# Designing a nanobody against ribosome-binding factor A

The target is ribosome-binding factor A from Terriglobia, a bacterial protein that helps the small ribosomal subunit mature. Its site combines a helical surface with a neighboring helix end and loop.

Target sequence: MDHRTERISEAIREEIGELIEYEMSDPRIDGVVVTDVQVAPDKRRAIVRIAVTTSPDAKPALAALEHGKSYLKRELAKRLDMYRIPDLHFEADSTAMLGDRLPHLLRRIKKGRPRDAETDASKKAVE

Starting nanobody: DVQLQASGGGSVQAGGSLRLSCVASQNISDFINMGWYRQVPGSQRERVALIDDDGTRYAGSVEGRFTISRDNAKNSIYLQMNNLKPEDSAVYYCRALYSRVYWGQGTQVTVSS

Structure prediction before any mutation:
Amino acid sequence: MDHRTERISEAIREEIGELIEYEMSDPRIDGVVVTDVQVAPDKRRAIVRIAVTTSPDAKPALAALEHGKSYLKRELAKRLDMYRIPDLHFEADSTAMLGDRLPHLLRRIKKGRPRDAETDASKKAVE
Amino acid sequence: DVQLQASGGGSVQAGGSLRLSCVASQNISDFINMGWYRQVPGSQRERVALIDDDGTRYAGSVEGRFTISRDNAKNSIYLQMNNLKPEDSAVYYCRALYSRVYWGQGTQVTVSS
């Protein structure tokens, strides 16, 4: 197992989660939670798995995320200082949407958010 | 989780040199990248230099004058700053990407005319 690939996957998961929650305004992504990211060993592709807390149908959210893919890649490159960001491919996490796992995932994601006040998301949302 | 300690700042005259050091609490060979940022009060932090397994990158304003390097045995990165100018005066921060972004405290660099 490539531990570097795991670290990149975690970093992308954290940052995409923040972008979806605080920086994107598309109503189709309301209630979206990023549950998992898997970066391929060659680091050219990443599978981003989501659950939707406000709808049983993930298709509108997936379409919105695919439409915003270029924006997400640019923001990830900026936030992670990575020369190359893997191509993002979005899919539903059907297991997370069907089980009690979702409340636990929501608590984990909130706890993982950095508390750097100088980069408060409210300032970014105005731009 | 990850602790970064930057040092080596100080006061120098224009044209002088300084070397900054940043020591990590973990094995830096596991990090995705590391780098140096700087900030003048009232301004945003700006990237100065970045190092990863594929190489180094520099802000245009420091290219040719600054050199970032890495010593995995000492869990450290360095910034050699030559031909310093007053506009290089700032607080310099060490940054690392592991499973998330970590910042060091900062070290003041002051360059007088």

Numbering runs sequentially along each chain, without an antibody scheme. All structures and binding effects here come from computation, not experiment.

The target's helical surface includes Arg4, Arg7, Ile8, Glu10 and Ala11, initially met by the nanobody's CDR1, CDR2 and CDR3 loops. The second patch runs from target Arg79 to Met82, where Asp81 is surrounded by nanobody Asn33, Tyr37, Arg47, Leu50 and Arg95. Mutations are always in the nanobody, and each variant is compared with the baseline, the best design so far.

## CDR1 and its neighbors across both patches

What does Ile32Pro/Leu50Gln/Ser99Asp do? Predicted binding is essentially unchanged, so the starting design remains the baseline. In CDR1, Pro32 keeps isoleucine's packing on target Arg7 and Ile8 but loses Met82. In CDR2, Gln50 hydrogen-bonds to target Asp81, where leucine only packed. In CDR3, Asp99 keeps serine's contacts but puts a negative charge near target Glu10. These gains and losses may cancel.

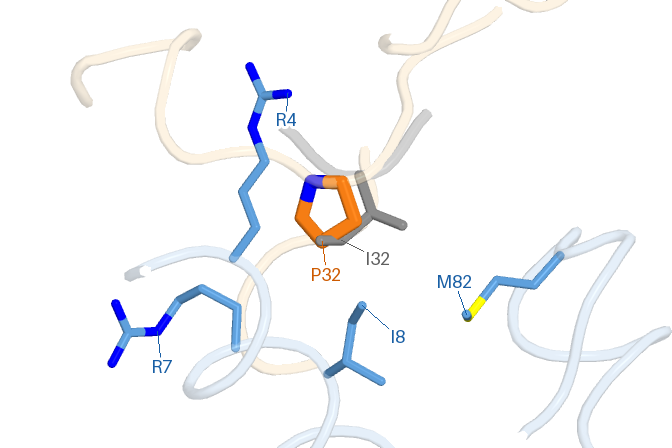
Ile32Pro beside target Arg4, Arg7, Ile8 and Met82, with the old side chain gray, the new one orange and target residues blue. Dashes in these pictures mark polar contacts in a single prediction; the discussion ignores those that don't recur across predictions.

How does Asn33Leu/Asp53Gly fare? It is predicted to weaken binding greatly, with no reliable pose. Asn33 hydrogen-bonds to the target backbone at Leu80 and Asp81, and CDR2's Asp53 forms a salt bridge with target Arg4. Neither new side chain can do such polar work, so either loss could matter.

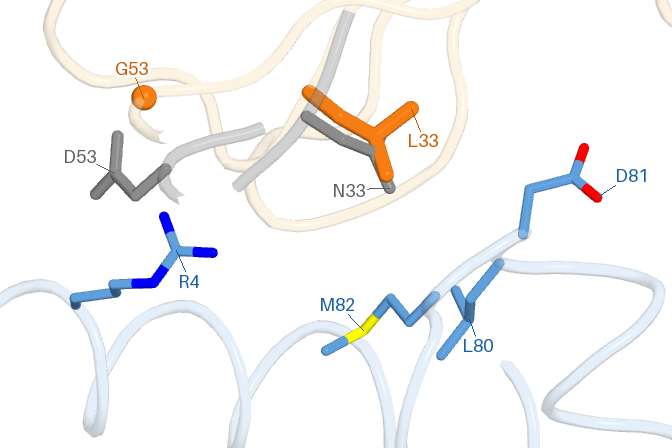
Asn33Leu and Asp53Gly with target Arg4, Leu80, Asp81 and Met82.

What happens with Asn33Val/Ser99Phe? The variant is predicted to bind far worse and has no dependable placement. Valine lacks asparagine's hydrogen-bonding amide, while phenylalanine may be too bulky where Ser99 lies against target Glu10 and bonds, backbone to backbone, with Ala11.

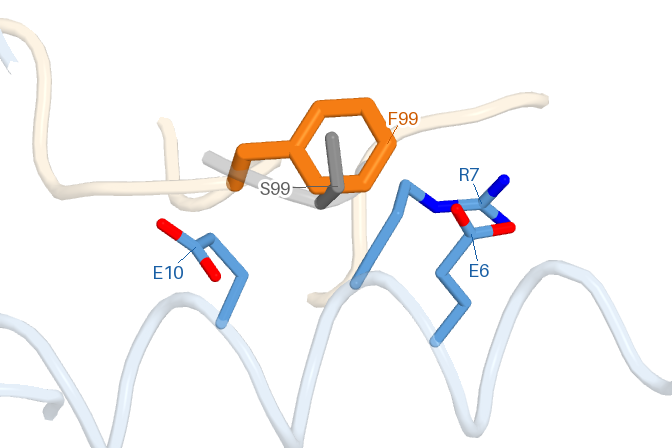
Ser99Phe near target Glu6, Arg7 and Glu10.

## Around the target's Arg79 to Tyr83

Where does Phe31Leu/Arg57Asn/Arg95Asp lead? By the model, it is much less likely to bind, and its pose is uncertain. CDR1's Phe31 bonds to target Arg4 through its backbone, and CDR2's Arg57 only grazes the target. CDR3's Arg95, however, forms a salt bridge with target Asp81 and bonds to the Arg79 backbone. Reversing that charge is the likeliest cause, though it is not tested alone.

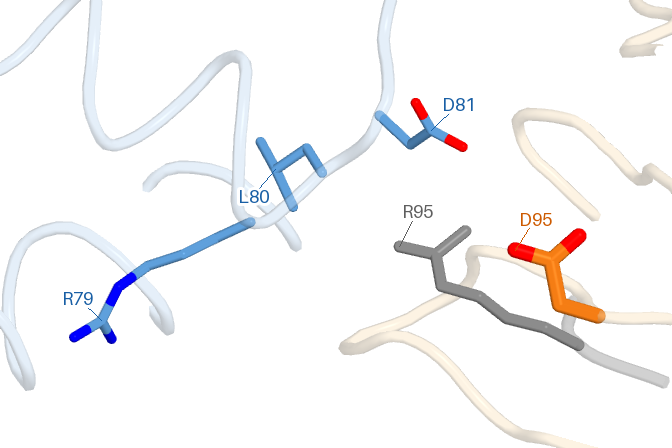
Arg95Asp with target Arg79, Leu80 and Asp81.

What about Arg57Leu/Leu97Trp/Arg100Ile? Predicted binding stays about level, and the baseline stands. Leu57 packs on target Tyr83, and CDR3's Trp97 adds Ala11 to leucine's contacts with Leu80 and Met82. Position 100 goes from marginal contact to none that lasts. The pose shifts, adding contacts elsewhere but costing Asn33 and Arg95 their bonds to the backbone of target Leu80 and Arg79, respectively, which may offset the extra packing.

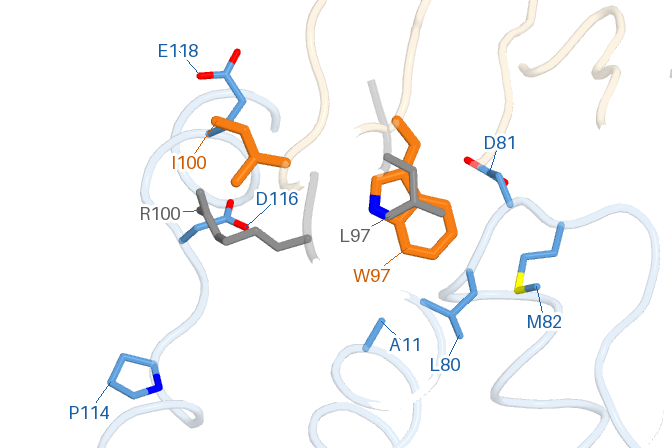
Leu97Trp and Arg100Ile with target Ala11, Leu80, Asp81, Met82, Pro114, Asp116 and Glu118.

What does Asn33Arg do alone? Predicted binding is sharply reduced, and no credible complex emerges. A positive charge near target Asp81 might seem attractive, but asparagine's partners are backbone atoms. Its short amide probably fits them in a way that long arginine cannot.

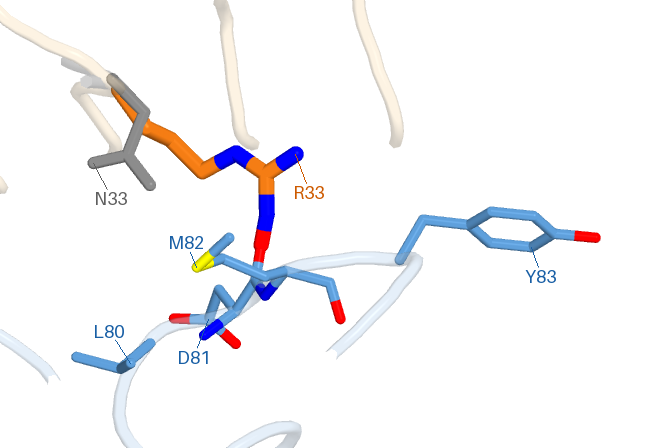
Asn33Arg beside target Leu80, Asp81, Met82 and Tyr83.

## CDR3 along the helix and loop

And Ser99Asp by itself? Predicted binding is improved, making this the new baseline. Asp99 retains the packing on target Glu10 and the backbone bond with Ala11, and in a shifted pose it also packs on Arg7. That contact, absent when Asp99 came with two other mutations, may explain the gain, although no salt bridge appears.

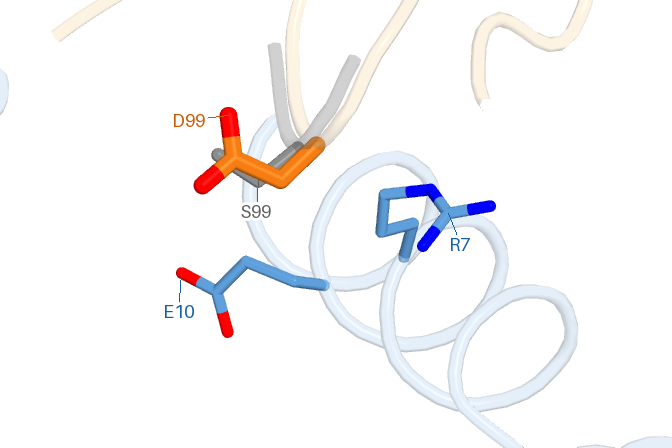
Ser99Asp between target Arg7 and Glu10.

How does Leu97Thr/Asp99Glu compare? It is expected to be a much weaker binder, without a trustworthy pose. Leu97 packs on the hydrophobic target residues Leu80 and Met82, which smaller, polar threonine would probably cover poorly. Glu99 keeps aspartate's charge with a longer reach, and the two effects are not separated.

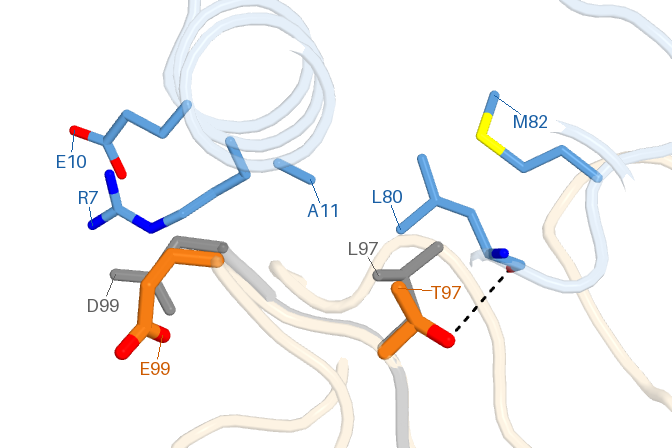
Asp99Glu and Leu97Thr with target Arg7, Glu10, Ala11, Leu80 and Met82.

What follows from Tyr98Leu/Val101Tyr? Predicted binding falls steeply, and the model cannot settle on a complex. Leucine removes the aromatic ring that Tyr98 lays against target Arg7. Val101 only brushes target Glu15, Arg79 and Leu80, but tyrosine might crowd them.

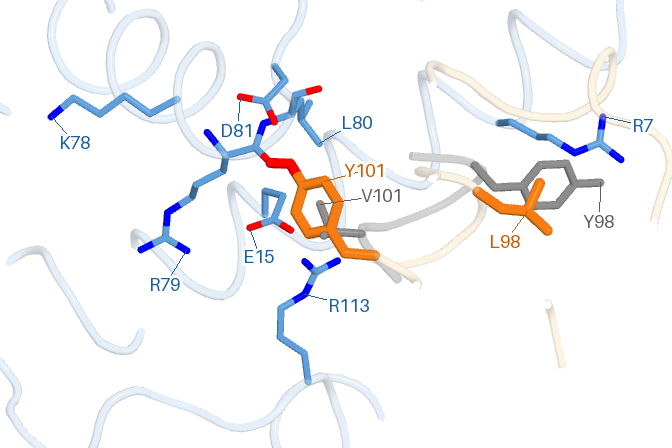
Val101Tyr and Tyr98Leu with target Arg7, Glu15, Lys78, Arg79, Leu80, Asp81 and Arg113.

What is the effect of Asn33Pro/Arg57Tyr/Asp99Asn? The variant is predicted to bind much worse, with no convincing pose. Arg57 has no stable target contact in this baseline, and Asn99 resembles aspartate in shape. Suspicion therefore falls on proline, which cannot replace Asn33's bonds to the target backbone and constrains CDR1.

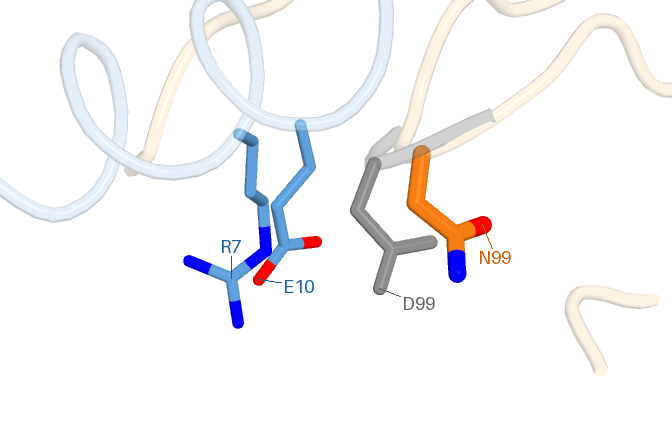
Asp99Asn next to target Arg7 and Glu10.

## Charged and aromatic positions across the site

How does Asp30Glu/Arg95Lys/Asp99Glu turn out? It is predicted to strengthen binding and becomes the baseline. All three mutations preserve charge. CDR1's Glu30 keeps a backbone bond to target Arg7, Lys95 keeps the Asp81 salt bridge and Arg79 backbone bond, and Glu99 keeps aspartate's contacts. The pose shifts, with less packing on target Asp81 and Met82, so the contacts do not explain the gain. Glu99 is evidently tolerable, which points toward Thr97 in the earlier pairing.

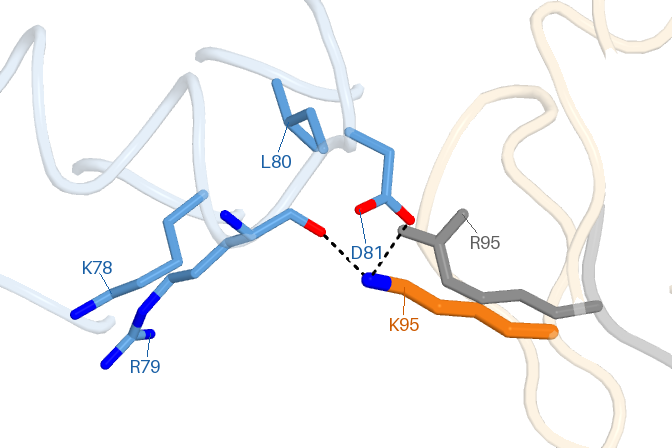
Arg95Lys with target Lys78, Arg79, Leu80 and Asp81.

What comes of Ile32Trp/Asn33Gly/Lys95Asp? The model finds it far less likely to bind and gives no firm placement. Tryptophan adds bulk where Ile32 now packs on target Arg4 and Ile8, glycine removes the amide at 33, and Asp95 would face the like charge of target Asp81. Any of these could be responsible.

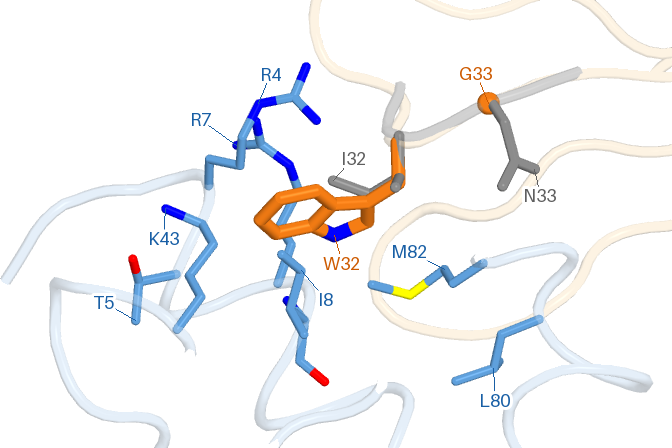
Ile32Trp and Asn33Gly, overlaid on the baseline's pose, with target Arg4, Thr5, Arg7, Ile8, Lys43, Leu80 and Met82.

What about Ser29Asp/Glu30Tyr/Tyr98Leu? Predicted binding is greatly reduced, and the pose is unresolved. CDR1's Ser29 has no lasting contact, but Glu30 and Tyr98 both meet target Arg7, and the variant strips the charge from one and the ring from the other. Both variants carrying Leu98 suggest that the ring matters, though neither isolates it.

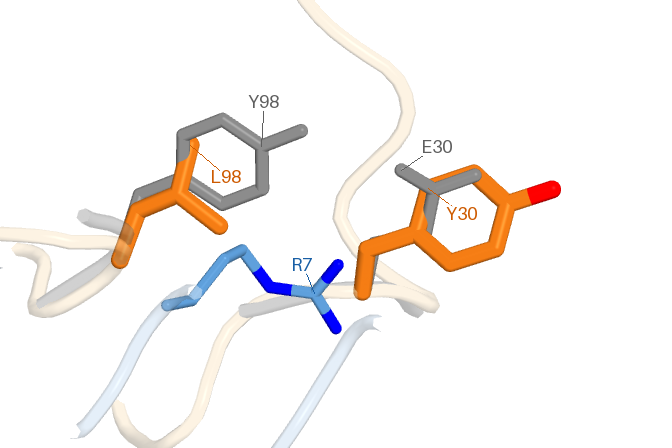
Tyr98Leu and Glu30Tyr, overlaid on the baseline's pose, around target Arg7.

What does Phe31Tyr/Arg57Gly/Arg100Lys change? It is expected to be a far weaker binder, in a shifted pose. Tyr31 grazes target Arg4 just as phenylalanine does. Gly57 gives up arginine's packing on target Tyr83, and Lys100 loses faint contacts that include Ala11 and Glu14. These modest losses do not readily explain so large a drop.

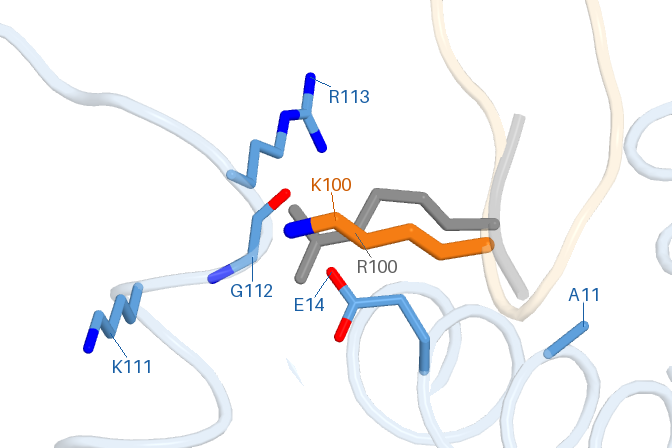
Arg100Lys with target Ala11, Glu14, Lys111, Gly112 and Arg113.

## Positions 30 to 33 and their CDR3 neighbors

How does Glu30Asn/Ile32Pro do? It is predicted to bind worse. Asn30 keeps the backbone bond to target Arg7 but has no charge, and Pro32 packs on Ile8 while losing Arg4. The pose moves, and Ser29 and Arg100 gain hydrogen bonds to target Arg4 and Gly112, respectively. These apparently do not make up for the changes beside the two target arginines.

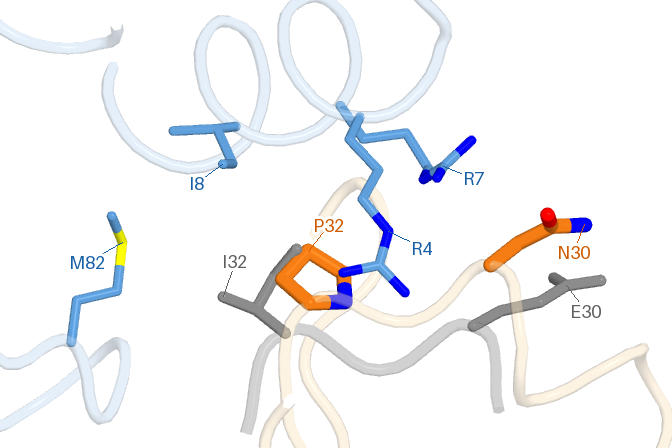
Ile32Pro and Glu30Asn with target Arg4, Arg7, Ile8 and Met82.

What happens with Arg57Asn/Leu97Phe? Predicted binding drops heavily, leaving no reliable pose. The variant replaces the side chains that pack on target Tyr83 and on Leu80 and Met82. Bulk at 97 is an incomplete explanation, since larger tryptophan was accommodated in an earlier variant, and Asn57 may share the responsibility.

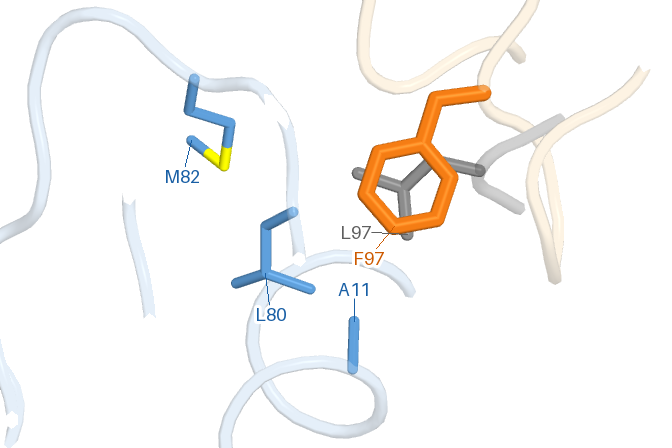
Leu97Phe against target Ala11, Leu80 and Met82.

Where does Ile32Glu/Glu99Asn lead? Predicted binding is improved, and the variant takes over as baseline. Glu32 turns packing on target Arg4 into a salt bridge while still touching Ile8. In the shifted pose, Asn99 keeps the Arg7 packing and Ala11 backbone bond but no longer packs on target Glu10. Better charge matching at both positions is a plausible reason, though their shares are unknown.

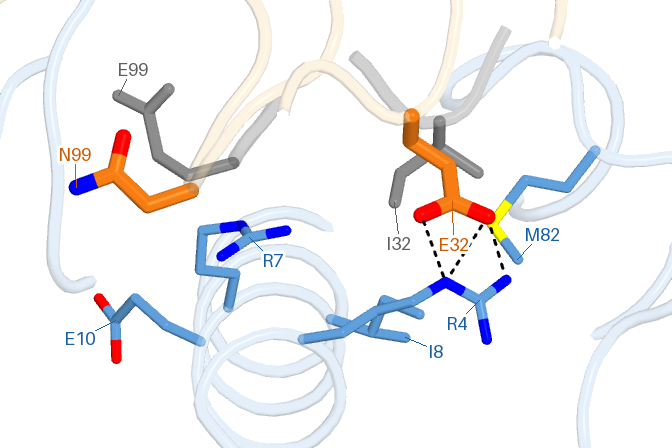
Ile32Glu and Glu99Asn with target Arg4, Arg7, Ile8, Glu10 and Met82.

How does Asn33Gln/Lys95Arg fare? It is predicted to weaken binding severely, with no dependable complex. Arginine at 95 made the same bonds as lysine in earlier baselines, so glutamine is the stronger suspect. One extra methylene may carry its amide past the backbone of target Leu80 and Asp81.

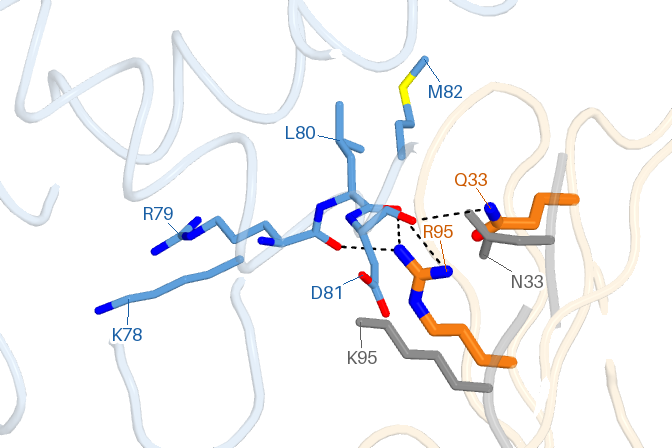
Lys95Arg and Asn33Gln with target Lys78, Arg79, Leu80, Asp81 and Met82.

And Glu32Ile/Asn33Gln/Asn99Ser? By the model, binding is much less likely, and no clear pose forms. Ile32 gives up the salt bridge with target Arg4, and Ser99 did not pack on Arg7 before. Yet the starting design holds a pose with both, which again implicates Gln33.

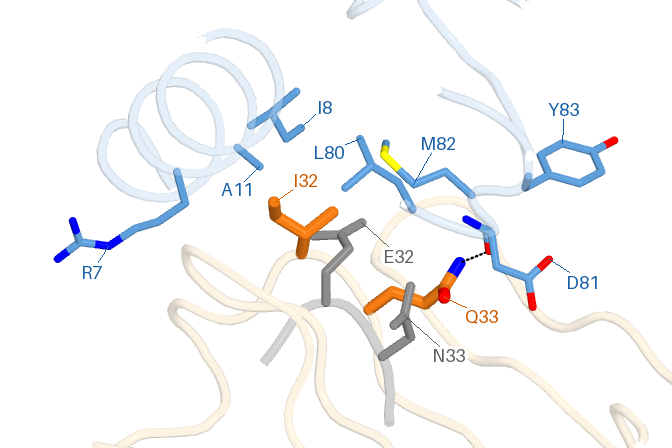
Glu32Ile and Asn33Gln with target Arg7, Ile8, Ala11, Leu80, Asp81, Met82 and Tyr83.

## The whole interface

The best design carries Asp30Glu/Ile32Glu/Arg95Lys/Ser99Asn. It is predicted to bind far better than the starting nanobody, with a confidently modelled interface.

Final sequence: DVQLQASGGGSVQAGGSLRLSCVASQNISEFENMGWYRQVPGSQRERVALIDDDGTRYAGSVEGRFTISRDNAKNSIYLQMNNLKPEDSAVYYCKALYNRVYWGQGTQVTVSS

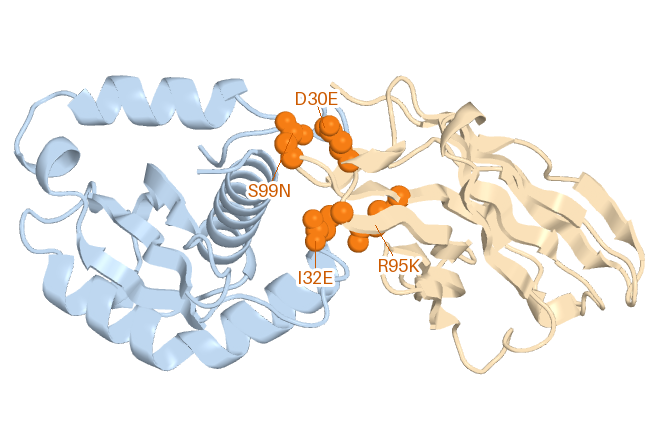
The final complex, with the target pale blue, the nanobody pale orange and side chains that differ from the start as orange spheres.

At the target's Arg79 to Met82 patch, the predictions favor a short amide at nanobody position 33 to bond with the backbone. They favor a positive residue at 95 facing Asp81, supported by Tyr37, Arg47 and Leu50, and a hydrophobic residue such as leucine at 97 over Leu80 and Met82.

On the helix, they favor complementary charges. In the final model, nanobody Glu30, Glu32 and Arg100 form salt bridges with target Arg7, Arg4 and Glu14, respectively. Aromatic Tyr98 and polar Asn99 pack on Arg7, and the backbone at 99 bonds to Ala11.

The predictions argue most firmly against replacing Asn33, since every variant that does so is expected to bind far worse. With less certainty, because these mutations always come with others, they also disfavor an acid at 95, a small polar residue at 97 and loss of the ring at 98.